# Editing a minibinder against a HEAT repeat protein

How can a small protein cover a greasy surface without stranding the charges around it? Here, aromatic and aliphatic side chains lie close to arginines and acidic residues. Burying the former is favorable, but taking water away from the latter is costly unless they find a partner.

The target is a HEAT repeat domain-containing protein from Streptomycetaceae, possibly a single domain of it: MPWRCIEAAGEPGDPDTLRAALHWFGLRRRGPLERLTPLAAHPDPTVRRELVRAVQGWSTPGVADLLDGLAADPHPDVREAVADVRAL

The starting design is a 94-residue minibinder: HNSKYFIFALEILIFILEDAKNGISPSDKEELIELIRTALNVVKKRSGDSEASKKVIKILKEAEKAIKKEESEDVLESIIKKLRKLLKELIEND

Computed backbone of the complex, before any changes:
Amino acid sequence: MPWRCIEAAGEPGDPDTLRAALHWFGLRRRGPLERLTPLAAHPDPTVRRELVRAVQGWSTPGVADLLDGLAADPHPDVREAVADVRAL
Amino acid sequence: HNSKYFIFALEILIFILEDAKNGISPSDKEELIELIRTALNVVKKRSGDSEASKKVIKILKEAEKAIKKEESEDVLESIIKKLRKLLKELIEND
């Protein structure tokens, strides 16, 4: 199997590159949410946590639903990040 | 192989450059350069020998240079067109 579906399966990309891209989108206060949403299923919790931090303060439709899902994330650091951005 | 990774990465990179085409602050410039360098290191490590990865590396180097030199919107648009062409080729061959 040469390829994995990256959009639907939350296929792991390189965590370092993904965290850097998410950091950038957070600085810009905008990004392609429909392409980023599958990262909520990324196996590395630091990527999922950075996704939470990146979308903080975005007015894009769908962010609230994304954060609702991540509030129930199995990793406590991800859940804490959701609580932190919602307290602002 | 690995074209699914390149497709996702290309879509993200295109968005980043479209946004940057409209202007970035000096502090954002350095952050974008660091992002491009991170992406370059990953592509070189994972797939540096494939034709797709060679094209991506060449285009990323052009993007880094263009951002560092604060080149015109037209230069960034040319780079974006190369990425869209590569994306189309990868989708068609997948």

All structures and changes in binding described here are computed predictions, not measurements. Each variant is compared with the parent, the best design up to that point.

## D28E

What does lengthening an acid in the binder's second helix do? D28E improves predicted binding and becomes the parent. Like the aspartate, Glu28 lies against target Trp24 and forms a salt bridge with target Arg28. The binder settles a little differently, and its Asn2 leaves target Trp3. Extra reach may make the same interactions more comfortable, though the contacts alone do not show why.

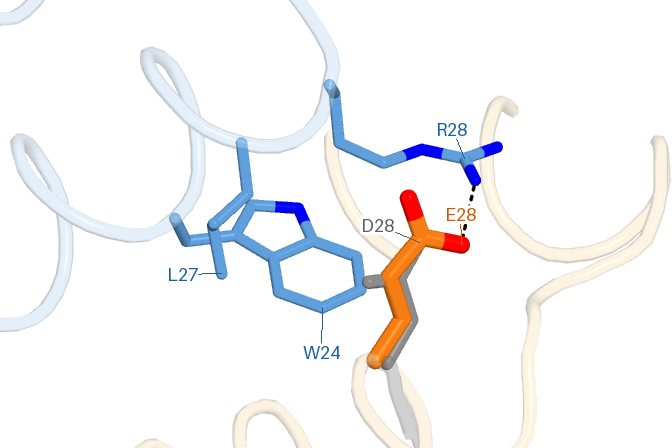
D28E beside target Trp24, Leu27 and Arg28, with the old side chain gray, the new one orange and target residues blue. Dashes in these pictures mark polar contacts in a single prediction; the discussion ignores those that don't recur across predictions.

## N2H and S27A

What about N2H in the binder's opening loop, together with S27A in its second helix? The pair scores above the parent and is kept. Neither position holds a lasting contact with the target before or after, but binder Glu28 now reaches target Leu27. Alanine may steady the helix, although the two edits cannot be told apart.

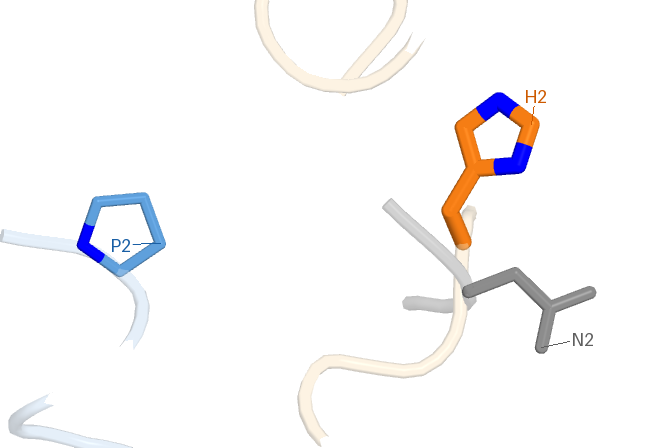
N2H, shown with target Pro2.

## D19E

What happens when an acid in the first helix is lengthened? D19E leaves predicted binding about unchanged, so the parent stays. Binder Asp19 pairs with target Arg28 and Arg30 and also makes a backbone hydrogen bond with Arg28. Glu19 retains only the Arg28 salt bridge, and binder Glu11 loses target Arg35 as the binder moves. New contacts, including binder Ile16 with target Ala21, may compensate.

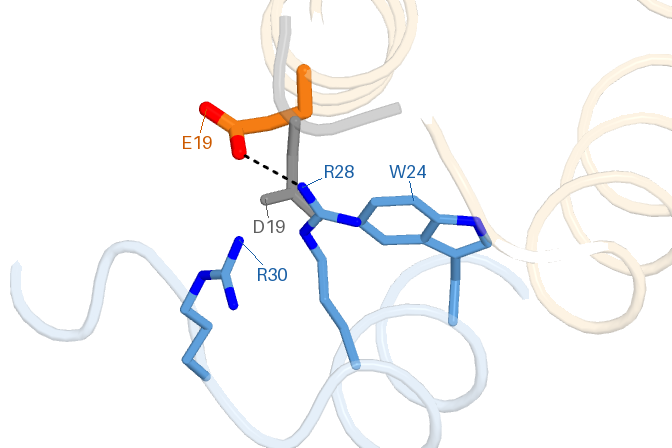
D19E with target Trp24, Arg28 and Arg30.

## Y5A

How does the binder respond to losing a ring early in its first helix? Y5A is a better predicted binder and is carried forward. Tyr5 rests on target Gly13, whereas Ala5 only grazes the target loop from Glu11 to Gly13. Binder Ile16 gains target Ala21, and binder Phe15 trades target Phe25 and Gly31 for Arg35. A smaller side chain may let the helix seat more easily.

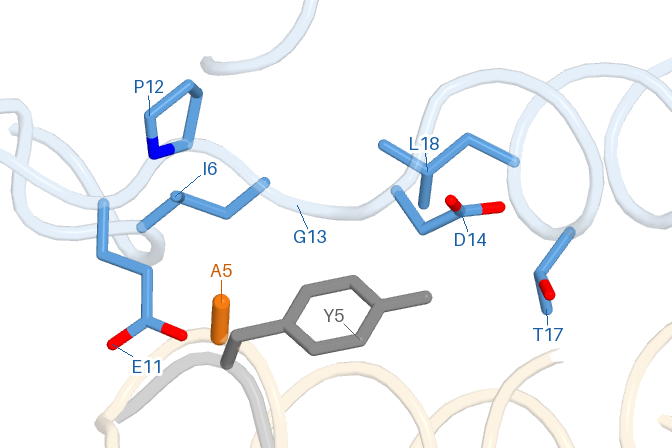
Y5A among target Ile6, Glu11, Pro12, Gly13, Asp14, Thr17 and Leu18.

## S3L and F8Q

What follows from S3L in the opening loop and F8Q in the first helix? This variant scores far below the parent. Leu3 loses the serine's faint contact with target Glu11. Gln8 leaves the phenylalanine's place on target Leu18, Arg35 and Leu39 for Cys5, Gly13 and a hydrogen bond to the Asp14 backbone. Binder Glu11 and Ile12 also lose target Arg35 and Phe25. Weaker nonpolar packing may contribute, but neither edit is tested alone.

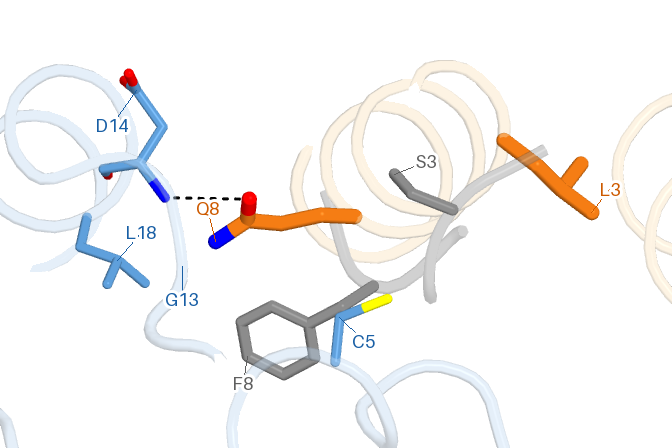
F8Q and S3L with target Cys5, Gly13, Asp14 and Leu18, the old binder laid onto the new pose.

## D19E on the Ala5 parent

How does D19E fare now that the binder carries Ala5? Predicted binding is greatly reduced. Glu19 keeps the aspartate's links to target Arg28 and Arg30 and adds contact with Trp24, but binder Ile24 and Leu32 both lose that tryptophan. The longer acid may disturb packing around the ring. An edit that is neutral in one parent can be costly in another.

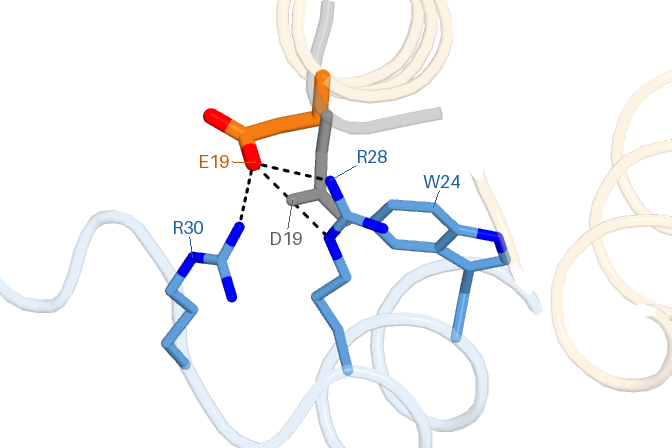
D19E on the Ala5 parent, with target Trp24, Arg28 and Arg30.

## E11L and E28I

Suppose an acid in each helix turns hydrophobic, through E11L and E28I? The result is a much poorer predicted binder, with no reliable placement on the target. In the parent, binder Glu11 pairs with target Arg35 and binder Glu28 with target Arg28. Neither replacement can form a salt bridge, which plausibly explains the loss without showing which acid matters more.

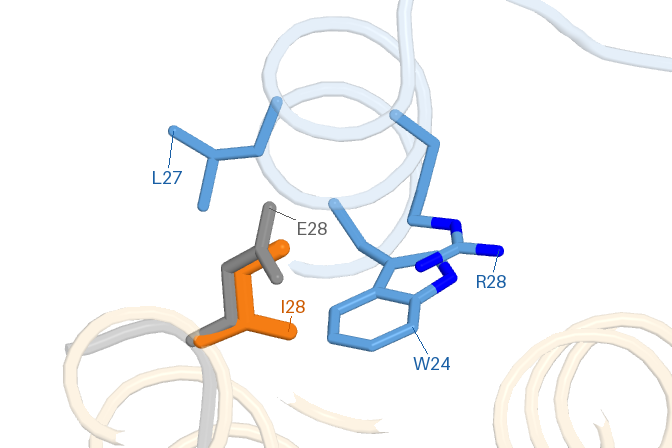
E28I with target Trp24, Leu27 and Arg28.

## A39P

What does proline do in the second helix? A39P scores below the parent. Binder Ala39 only brushes target Thr17, and Pro39 meets it more fully. Proline, however, lacks the backbone NH that a helix uses for hydrogen bonding, so strain may outweigh the added contact.

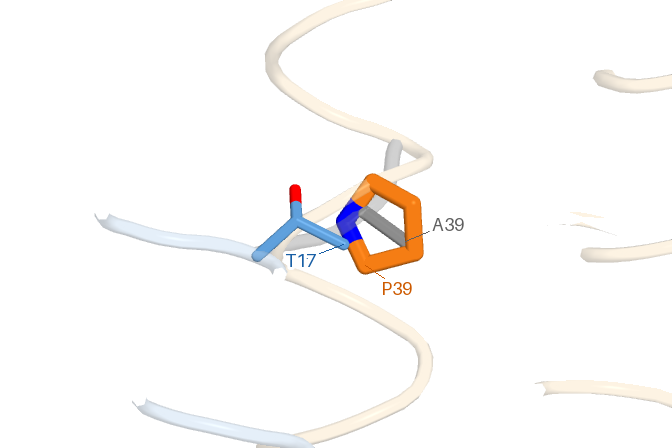
A39P beside target Thr17.

## F15K and I16T

How do two polar replacements in the first helix, F15K and I16T, fare together? Predicted binding falls sharply. Lys15 keeps the phenylalanine's contact with target Pro32 but loses Arg35, whose charge it shares. Thr16 still meets target Ala21, Trp24 and Phe25, with less nonpolar surface than isoleucine. The binder is displaced, its Ile12 leaving target Phe25 and its Leu35 leaving target Trp24. Either edit could be responsible.

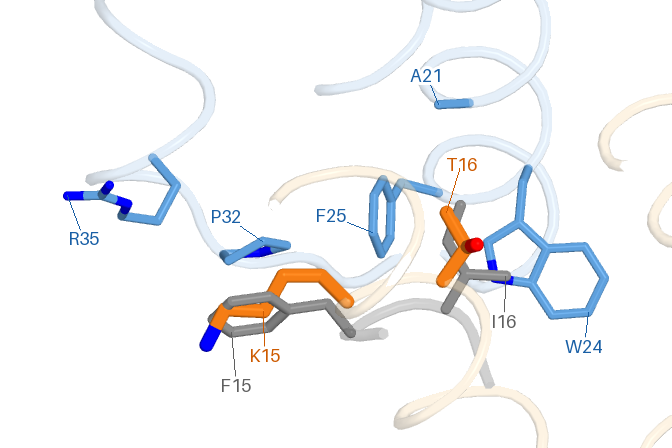
I16T and F15K with target Ala21, Trp24, Phe25, Pro32 and Arg35.

## F8Q and E31A

What if F8Q comes with E31A, in the second helix? Predicted binding is essentially unchanged, and the parent stays. Gln8 exchanges target Leu18, Arg35 and Leu39 for Ile6. Ala31 gives up the glutamate's hydrogen bond to target His23 and only skims that residue and Leu27. Glutamine at position 8 is therefore tolerable in some settings, perhaps because Ala31 offsets a cost.

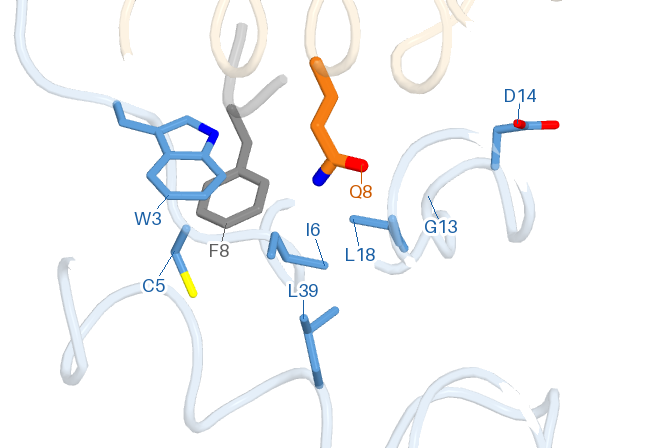
F8Q with target Trp3, Cys5, Ile6, Gly13, Asp14, Leu18 and Leu39.

## I16D

What comes of an acid at binder position 16? I16D scores far below the parent, and its position on the target becomes uncertain. Ile16 nestles against target Ala21, Trp24 and Phe25. Aspartate would remove hydrophobic surface and bring a charge among groups that cannot neutralize it, a likely reason for the drop.

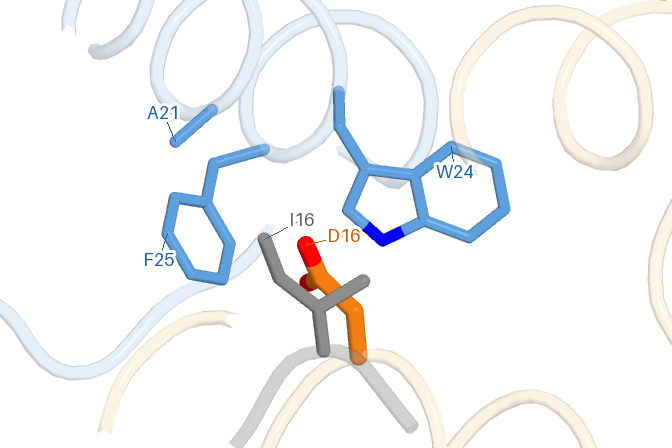
I16D with target Ala21, Trp24 and Phe25, the variant laid onto the earlier design's pose.

## A20K

How about a lysine further along the first helix? A20K reduces predicted binding. Binder Ala20 sits at the fringe of target Trp24 and Arg28, while Lys20 finds no consistent partner. A positive charge near Arg28 may be unwelcome, though the contacts show no direct cause.

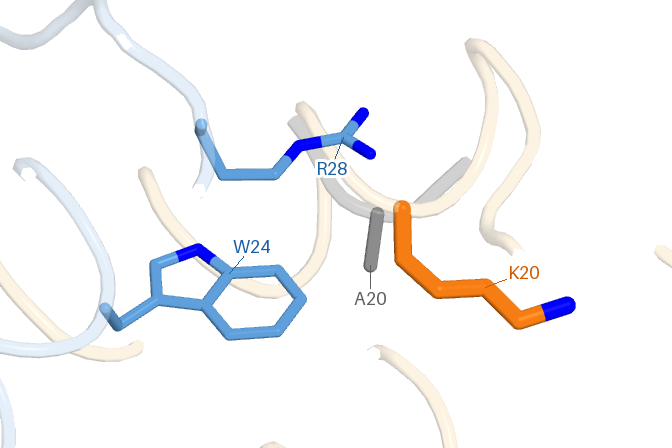
A20K near target Trp24 and Arg28.

## S3L and F8Y

What happens when S3L is paired with F8Y? The variant scores level with the parent, which is retained. Leu3 again stays clear of the target. Tyr8 preserves the ring's contacts with target Leu18 and Leu39, adds Trp3 and hydrogen-bonds to the Arg35 backbone. Either aromatic seems to fit, and Leu3 is not necessarily damaging.

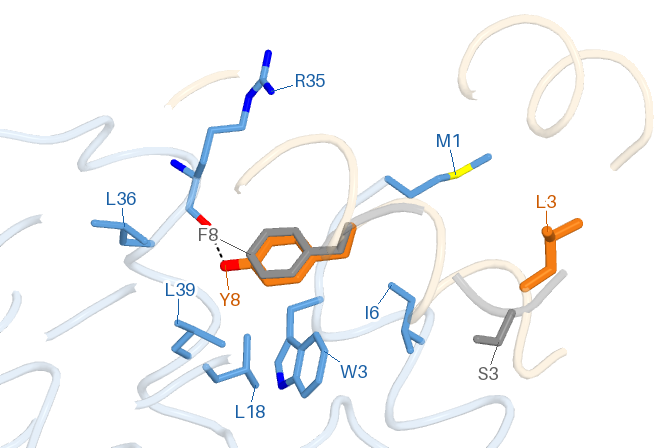
F8Y and S3L with target Met1, Trp3, Ile6, Leu18, Arg35, Leu36 and Leu39.

## A5E and L35M

What do A5E in the first helix and L35M in the second do together? They make a far poorer predicted binder, which sits differently on the target. Glu5 presses on target Gly13, in an already acidic loop that alanine only grazes. Met35 keeps the leucine's contact with target Ala20 but loses Trp24. Both charge repulsion and looser packing are plausible causes.

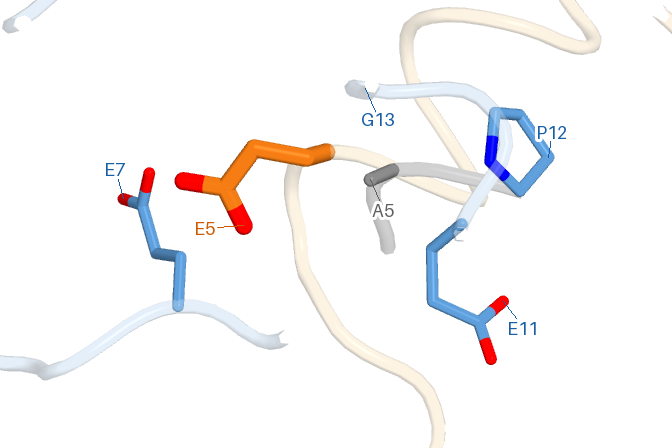
A5E with target Glu7, Glu11, Pro12 and Gly13.

## E31A and A39M

What about E31A and A39M, both in the second helix? Predicted binding improves, and this variant becomes the parent. Ala31 trades the glutamate's contacts with target His23 and Leu27 for Trp24, while Met39, like alanine, hardly meets target Thr17. Binder Phe15 returns to target Phe25 and Gly31, though binder Phe8 loses target Leu39. A small nonpolar neighbor may suit the tryptophan, but the gain belongs to the pair.

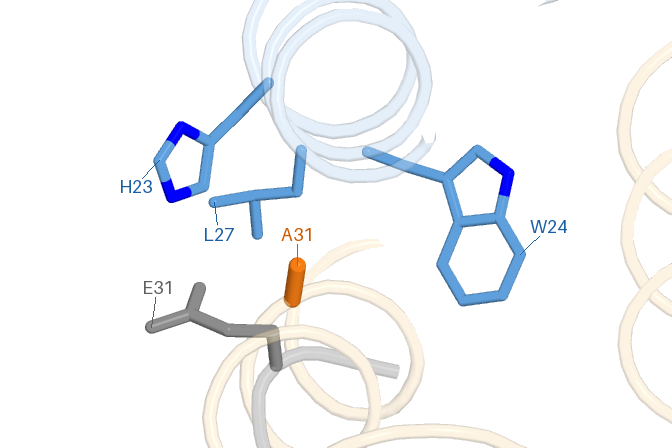
E31A with target His23, Trp24 and Leu27.

## I12Y and I16R

How does the first helix take two larger side chains, I12Y and I16R? The variant falls far below the parent and has no dependable docked arrangement. Both binder isoleucines lie against target Phe25 in the parent, and Ile16 also meets target Trp24. Tyrosine may crowd this patch, and arginine would bring charge into it.

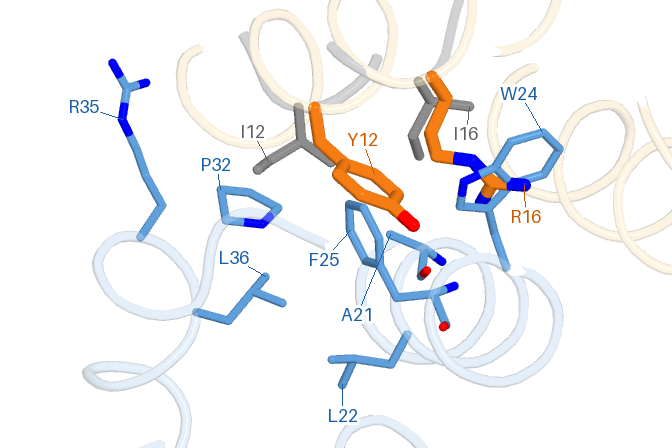
I12Y and I16R with target Ala21, Leu22, Trp24, Phe25, Pro32, Arg35 and Leu36, the variant laid onto the earlier design's pose.

## I16L

What if binder Ile16 becomes its isomer, leucine? I16L greatly reduces predicted binding and leaves the complex poorly defined. Leucine is similarly hydrophobic but branches one carbon farther from the backbone. This suggests that the space against target Trp24 and Phe25 selects for shape as well as greasiness.

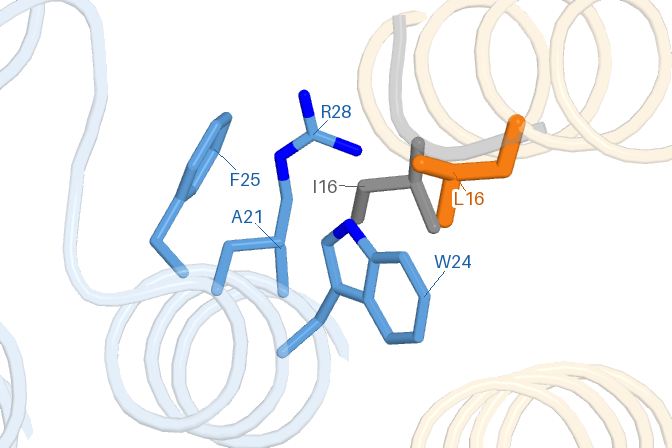
I16L with target Ala21, Trp24, Phe25 and Arg28.

## A5E and I16L

And when A5E accompanies I16L? The pair scores far below the parent, with no trustworthy binding geometry. The edits replace the binder's light touch on the acidic target loop and its isoleucine against target Trp24 and Phe25. Since I16L alone causes a large drop, this says little about Glu5 except that it offers no rescue.

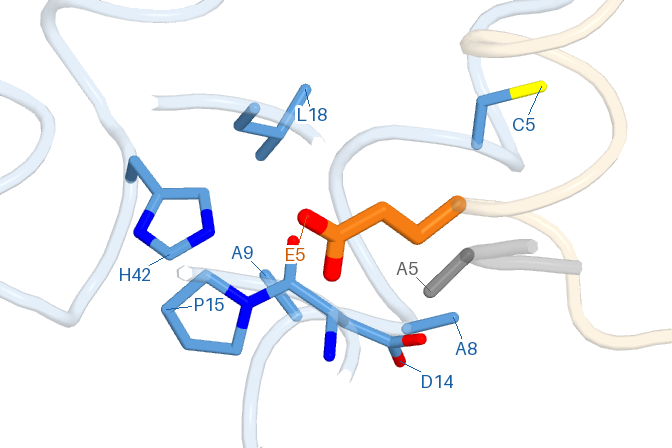
A5E with target Cys5, Ala8, Ala9, Asp14, Pro15, Leu18 and His42.

## The final design

The best design carries N2H, Y5A, S27A, D28E, E31A and A39M. It is a far better predicted binder than the start, with a confidently modelled interface.

Its sequence is: HHSKAFIFALEILIFILEDAKNGISPAEKEALIELIRTMLNVVKKRSGDSEASKKVIKILKEAEKAIKKEESEDVLESIIKKLRKLLKELIEND

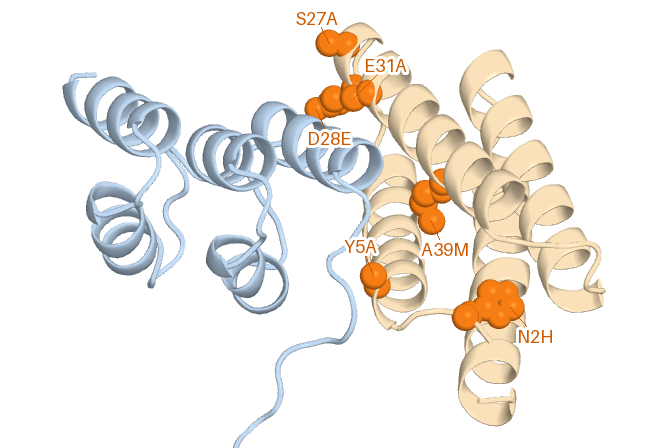
The final complex, with the target pale blue, the binder pale orange and side chains that differ from the start as orange spheres.

## What this target wants

The predictions favor a fitted nonpolar cover for target Trp24 and Phe25. Binder Ile12, Phe15 and Ile16 meet the phenylalanine, while Ile16, Ile24, Ala31 and Leu32 surround the tryptophan. Isoleucine at position 16 has the clearest support, since even leucine scores far lower. Nearby, an aromatic at binder position 8 suits target Leu18, and binder Leu35 covers target Thr17, Ala20 and Ala21.

Around this core, the models favor acids facing the target's arginines: binder Glu11 for Arg35, Asp19 for Arg28 and Arg30, and Glu28 for Arg28. Length matters, with glutamate preferred at 28 and aspartate the safer choice at 19. Alanine suits binder positions 5 and 20.

The predictions argue against charge or altered branching at binder position 16, lysine at 20, proline at 39, and making the acids at 11 and 28 hydrophobic together.